Target, a VOC family protein from Bacteroidota: MKSIEVIMIPVKDRQKAKEFYLKLGYHVVIEASDPHGEPWIQMGLPEGEATISLAGFHAVVCETDNIEKEAQEFSAKGIQVGKIDDTPWGRFAWIKDLDGNGVCLHQKNS

Starting minibinder, 63 residues: MSEEEIERLLEEVEEERDRIVEWAKEQGMDPNSRKDTAMFIGAIMPVLKERDELEELRERLRQ

Predicted complex (target, then binder):
Amino acid sequence: MKSIEVIMIPVKDRQKAKEFYLKLGYHVVIEASDPHGEPWIQMGLPEGEATISLAGFHAVVCETDNIEKEAQEFSAKGIQVGKIDDTPWGRFAWIKDLDGNGVCLHQKNS
Amino acid sequence: MSEEEIERLLEEVEEERDRIVEWAKEQGMDPNSRKDTAMFIGAIMPVLKERDELEELRERLRQ
Repeated sequence: MKSIEVIMIPVKDRQKAKEFYLKLGYHVVIEASDPHGEPWIQMGLPEGEATISLAGFHAVVCETDNIEKEAQEFSAKGIQVGKIDDTPWGRFAWIKDLDGNGVCLHQKNS
Repeated sequence: MSEEEIERLLEEVEEERDRIVEWAKEQGMDPNSRKDTAMFIGAIMPVLKERDELEELRERLRQ
């Protein structure tokens, strides 16, 4: 794992949470509707590239250069790694920590 | 929850995953854009989470 790309933060009210993070000095990176019309909001800080996503669950999306190699290394340590899912925006594999929080591997397509 | 119900839900999740991928293509999201990739990540994560939970439940029932 190289870096954190996105942090999913569980919130009860996305608009109130947005206002709170604006007061902390975050700015809105994405504010849109998903295909179901549900709002989604991602926010960032001026000096970093990582974003937070105001969501219903906690997860961390981490960049990797070699998702297959890391998945094999984690499996050898007894970590259960989900199947690798290929999309035009990269490859994903889901991992859960001991408390059920997500740790998702993301490899950019070259 | 029965294995039959889990299989039905997994089919629905795979359809939703495909819909999000097609939606992102229709929006013209650029795979080389950091912003567009972060946008796609935000959209797909809930579906990937749900699929993982359902796959784990199915595995437990089979054991």

The site lay mostly on target strands, where V6, M8, V61, F92 and W94 formed a hydrophobic surface, with W40, loop residues F57 and W89, and charged E49, D85 and K96 nearby. Binder helix 2 covered this surface, while helix 1 and the connecting loop reached the target loops around P35 and W89. All structures were predicted, and binding outcomes were computed from them rather than measured.

## Round 1: I20Q, K35R, T37I

These mutations made no appreciable difference to predicted complex formation. On helix 1, Q20 packed against target P35, which isoleucine had only grazed. On helix 2, two marginal positions also gained contacts: R35 hydrogen-bonded to the target V29 backbone, and I37 met target K108. Binder P31 lost its packing on target P88 and W89, possibly offsetting these additions. The starting design remained the reference, the best design so far.

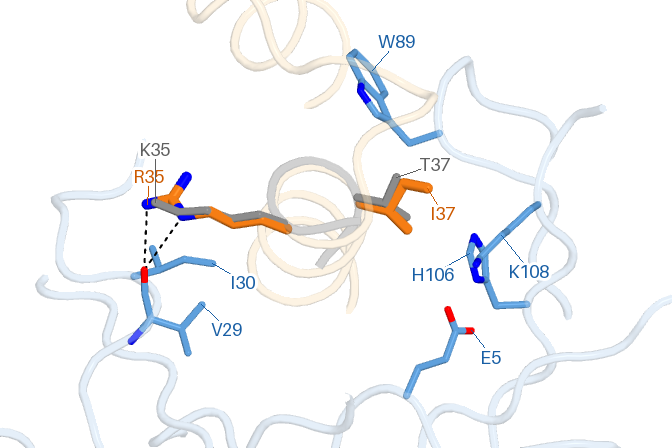
K35R and T37I near target V29, I30 and K108, with old side chains gray, new ones orange and target residues blue. Here and below, any dashes link polar atoms that lie close in one sampled model; the text counts only contacts that most of the models share.

## Round 2: F40H

Following F40H, the target was predicted to be bound far worse than by the reference. F40, on helix 2, had packed against target T87, W89 and F92. Histidine kept only W89, and binder L48 also lost target W94. The smaller, more polar ring probably suited this hydrophobic patch poorly. F40 was retained.

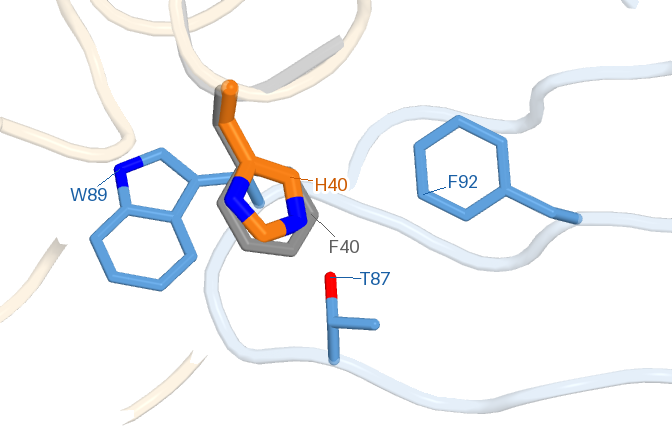
F40H beside target T87, W89 and F92.

## Round 3: A38K

A38K amounted to a predicted improvement. On helix 2, alanine had offered only a backbone hydrogen bond to target Q42. Lysine preserved it, packed against target V6 and T51, and hydrogen-bonded to the target E49 backbone. The longer side chain apparently used surface that a methyl group could not reach. This variant became the reference.

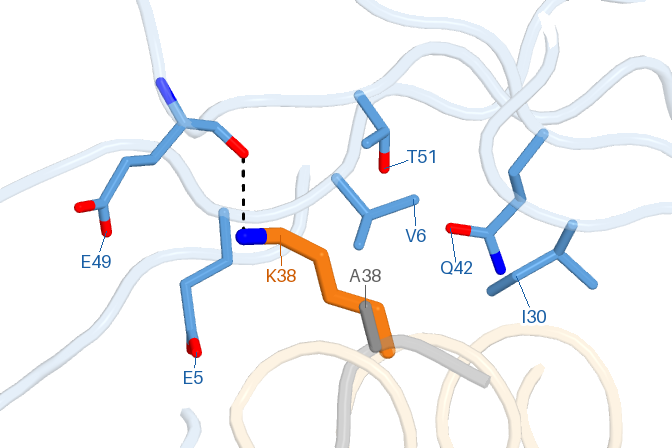
A38K with target V6, Q42, E49 and T51.

## Round 4: L48Y

L48Y was computed to be favorable for binding. The helix 2 leucine had rested on target F92 and W94. Tyrosine held both and added packing and a hydrogen bond with target D85, although binder R51 lost its salt bridge there. A ring with a polar tip plausibly suited an aromatic patch bordered by an acid. Y48 was carried forward.

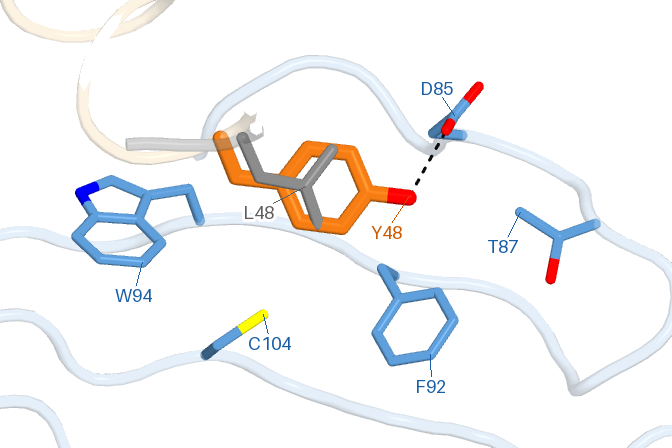
L48Y among target D85, F92 and W94.

## Round 5: K38E, A43V, P46D

The modelled interaction of this helix 2 variant kept roughly the strength of the reference. E38 retained target V6 and Q42, exchanging the hydrogen bond to E49 for one to T51. V43 added target P35 to its W40 contact, and D46 lay against target F57 as proline had. The tolerated charge reversal suggested that reach mattered more than charge at binder position 38. None was kept.

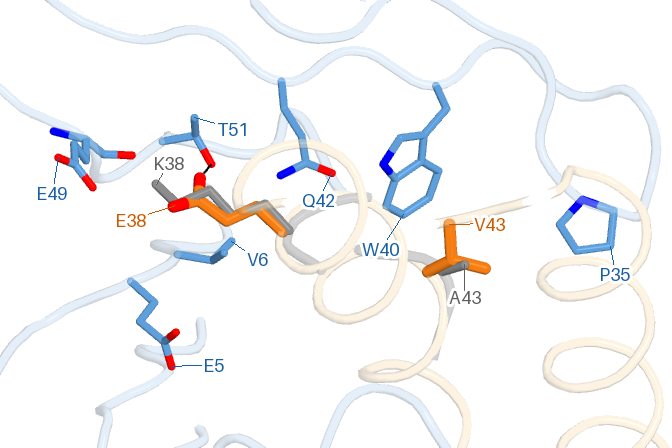
K38E and A43V with target V6, P35, W40 and T51.

## Round 6: W23F, A43L, D52Y

The predicted consequence of these mutations for complex formation was a gain. On helix 2, Y52 gave up the aspartate's salt bridge to target K96 but spread across Q80, G82, W94 and K96, hydrogen-bonding to the Q80 backbone. L43 reached target D34 as well as W40. On helix 1, F23 kept target P35 but lost D34 and W40, while binder R19 gained target P35 and H36. Broader packing at binder position 52 was a plausible contributor, though no mutation was tested alone. All three entered the reference.

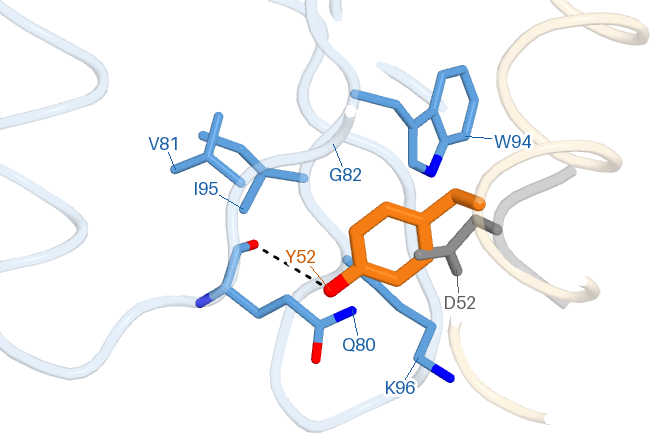
D52Y beside target Q80, G82, W94 and K96.

## Round 7: K38A, L43A, Y48L

After these helix 2 reversions, the target was expected to be bound worse than by the reference. A38 lost target V6 and E49, A43 lost target D34, and L48 lost target W94 and the hydrogen bond to D85. Shorter side chains covered less of the site, consistent with rounds 3 and 4, but their individual costs could not be separated. The reference stood.

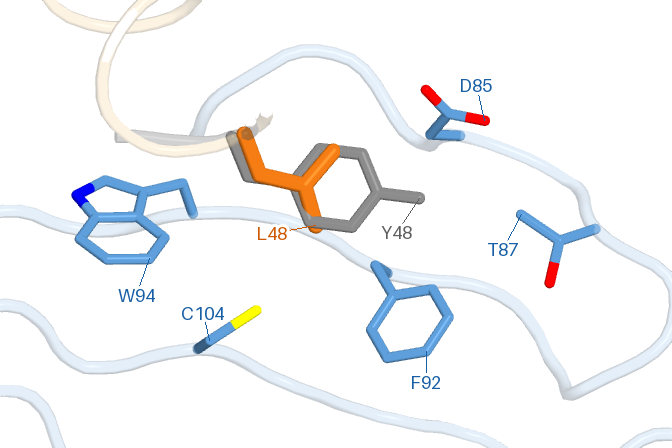
Y48L with target D85, F92 and W94.

## Round 8: R51Q

R51Q came out as a neutral change in the predictions. On helix 2, arginine had packed against target D85 and formed a salt bridge with it, whereas glutamine made no lasting contact. The bridge seemed dispensable, perhaps because binder R17 and Y48 also engaged that acid. The mutation was not adopted.

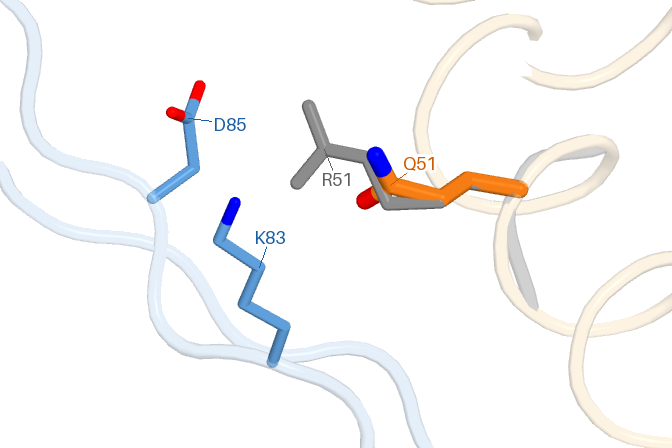
R51Q near target K83 and D85.

## Round 9: V21I, A24S, M39R

This set had essentially no effect on computed binding. On helix 1, I21 turned a glancing contact with target T87 into packing, and S24 met target W89 as alanine had. On helix 2, R39 preserved methionine's packing on target I30 and W40, presumably through its aliphatic stem, and hydrogen-bonded to the V29 backbone. Binder R34 lost its salt bridge to target E49. The reference was unchanged.

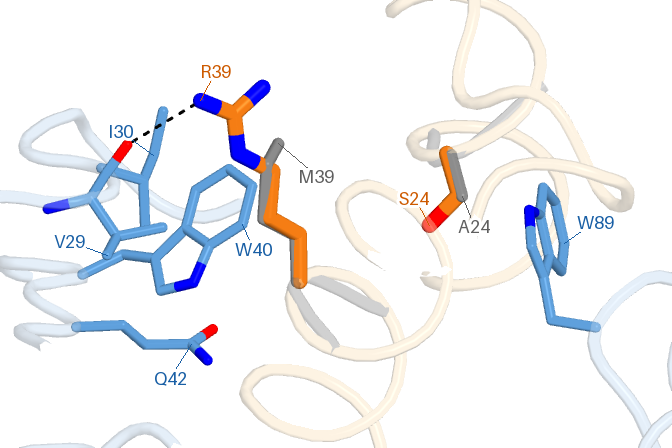
M39R and A24S with target V29, I30, W40 and W89.

## Round 10: M39L, L43F, E56W

The interaction made by this helix 2 variant lost predicted strength against the reference. L39 held target I30 but lost W40, and W56 traded a salt bridge with target K96 for packing on Q80. F43 added target S33 and P35. The lost contacts or an awkward fit of the larger rings could have been responsible. The variant was dropped.

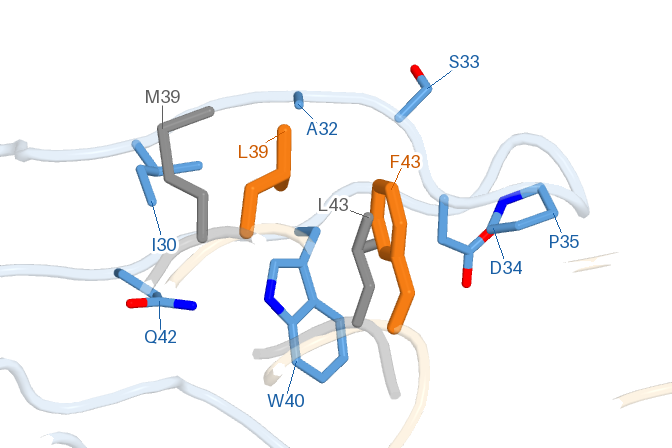
L43F and M39L near target I30, S33, D34, P35 and W40.

## Round 11: M29L, K38E, F40M

Predicted complex formation was about the same with these mutations. In the binder loop, L29 kept its packing and backbone hydrogen bond with target W89 but lost W40. E38 again held target V6 and hydrogen-bonded to T51. Binder M40 retained target T87 and W89 while losing F92. Compared with histidine in round 2, this suggested that hydrophobicity mattered more than a ring at that position. Nothing was carried forward.

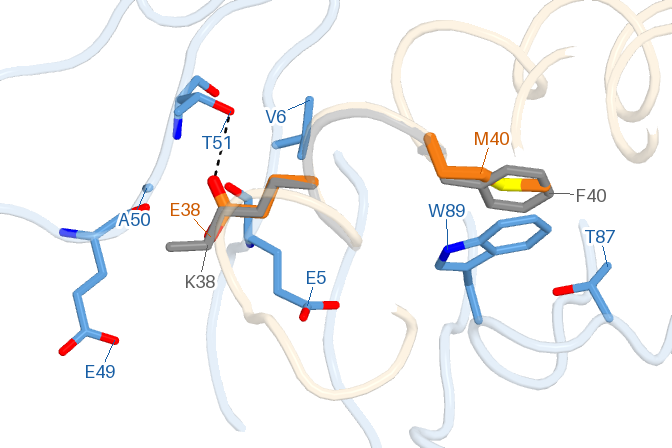
K38E and F40M with target V6, T51, T87 and W89.

## Round 12: E16Y, P31K, Y48F

Following these mutations, the target was predicted to be bound about as well as by the reference. On helix 1, Y16 stayed against target H36 but moved its hydrogen bond to D34. In the loop, K31 largely gave up proline's packing on target P88 and W89. F48 lost the hydrogen bond to target D85 yet still packed on D85, F92 and W94, hinting that the ring explained more of round 4 than the hydroxyl did. The reference stayed.

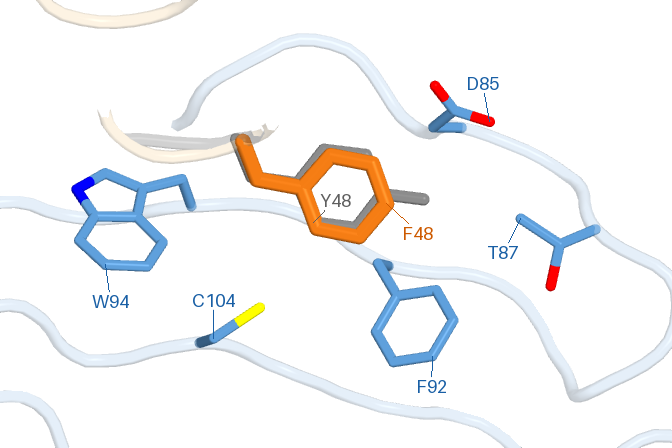
Y48F beside target D85, F92 and W94.

## Round 13: R17T, D30L, M45T

Together, these mutations were a predicted setback. On helix 2, T45 kept target M8, F57 and W94 but lost methionine's reach to V61, F92 and C104. On helix 1, T17 lost the salt bridge to target D85 and the hydrogen bond to the D86 backbone. In the loop, L30 made a backbone hydrogen bond to target W89 as binder M29 lost its own. A short polar residue on the hydrophobic surface was a likely cost, though not an isolated one. All were discarded.

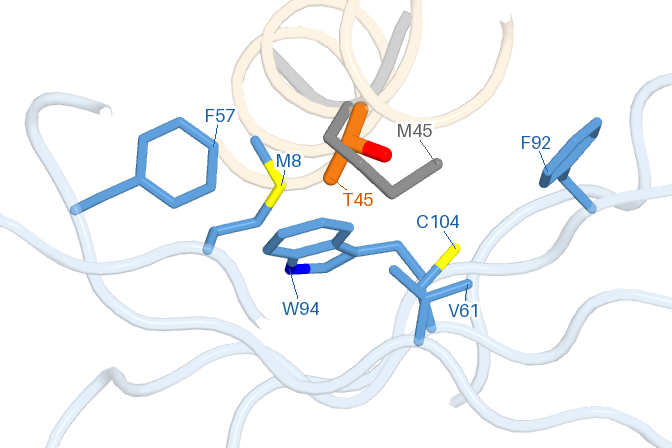
M45T among target M8, F57, V61, F92, W94 and C104.

## Round 14: R51L

R51L had no clear effect on modelled binding. Like glutamine, leucine gave up the packing and salt bridge with target D85 and found no stable replacement. With polar and hydrophobic substitutes both tolerated, this helix 2 position appeared to contribute little. R51 remained in the reference.

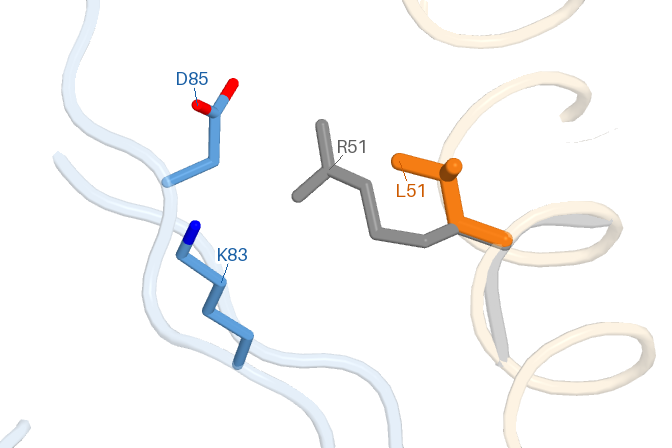
R51L near target K83 and D85.

## Round 15: R17K, M29I, L43Y

This variant's computed interaction was weaker than that of the reference. K17 preserved the salt bridge to target D85 but not the hydrogen bond to D86. I29 lost target W40, Y43 lost target D34, and helix 1 shed contacts with target P35 and H36. Both replacements of binder R17, and both aromatics at binder position 43, had now appeared in poorer variants, always alongside other mutations. The reference was retained.

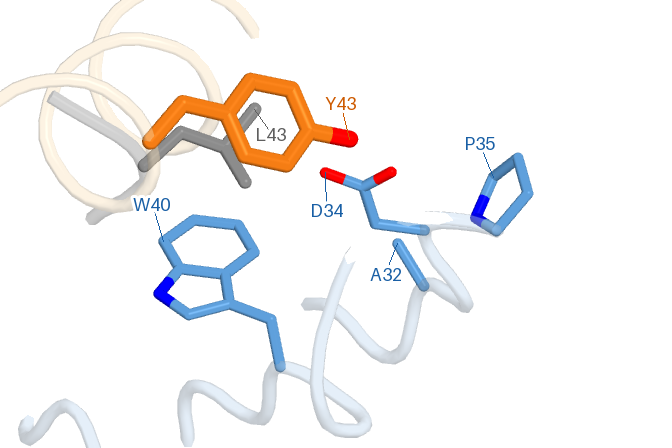
L43Y with target D34, P35 and W40.

## Round 16: E16I, R34Q, L43I

These mutations left predicted complex formation about level with the reference. I16 packed on target H36 without the former hydrogen bond, and I43 kept target W40 but not D34. On helix 2, Q34 lost the salt bridge to target E49 but also removed a positive charge near target K108, effects that may have cancelled. None was adopted.

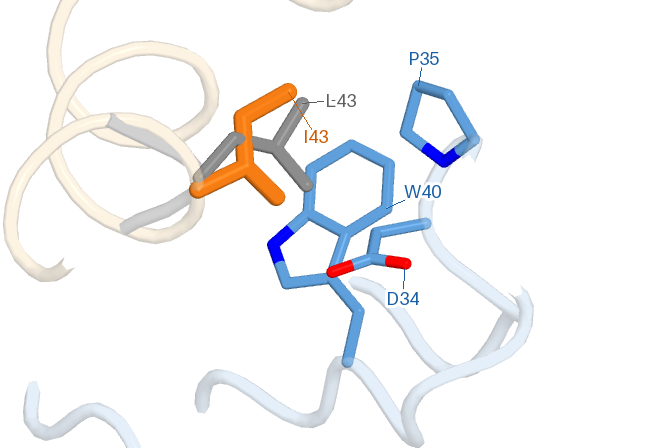
L43I beside target D34, P35 and W40.

## Final design and site preferences

The best design came from round 6 and carried W23F, A38K, A43L, L48Y and D52Y. Its interface was confidently modelled, and its predicted binding was far better than that of the start.

Final sequence: MSEEEIERLLEEVEEERDRIVEFAKEQGMDPNSRKDTKMFIGLIMPVYKERYELEELRERLRQ

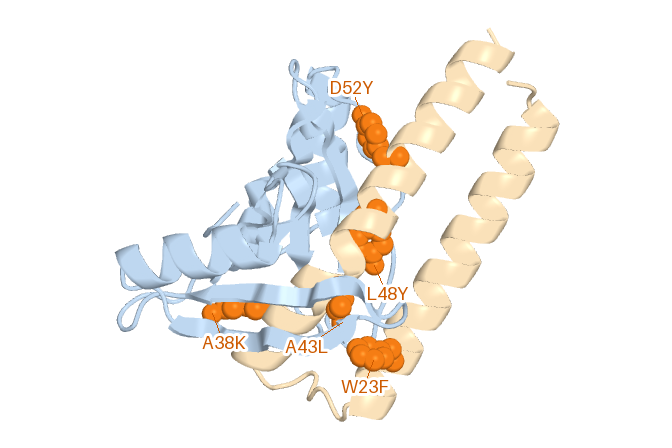
The final complex, with the target pale blue, the binder pale orange and side chains that differ from the start as orange spheres.

The predictions favored a hydrophobic face on binder helix 2, with F40, I41 and M45 around target F92, although I41 was never varied. The clearest gains came from a longer side chain at binder position 38, reaching target V6 with apparently either charge, and an aromatic at 48 against target F92 and W94. Support for Y52 near target Q80 and K96, a medium aliphatic residue at binder position 43, and R17 at target D85 and D86 came only from combined mutations.

The predictions argued strongly against histidine at binder position 40 and, less certainly, against threonine at 45 or aromatics at 43. The salt bridge from binder R51 was dispensable, and extra peripheral hydrogen bonds brought no evident benefit. Overall, they favored side chains long enough to cover the target's hydrophobic strands, with polar groups left at the edges.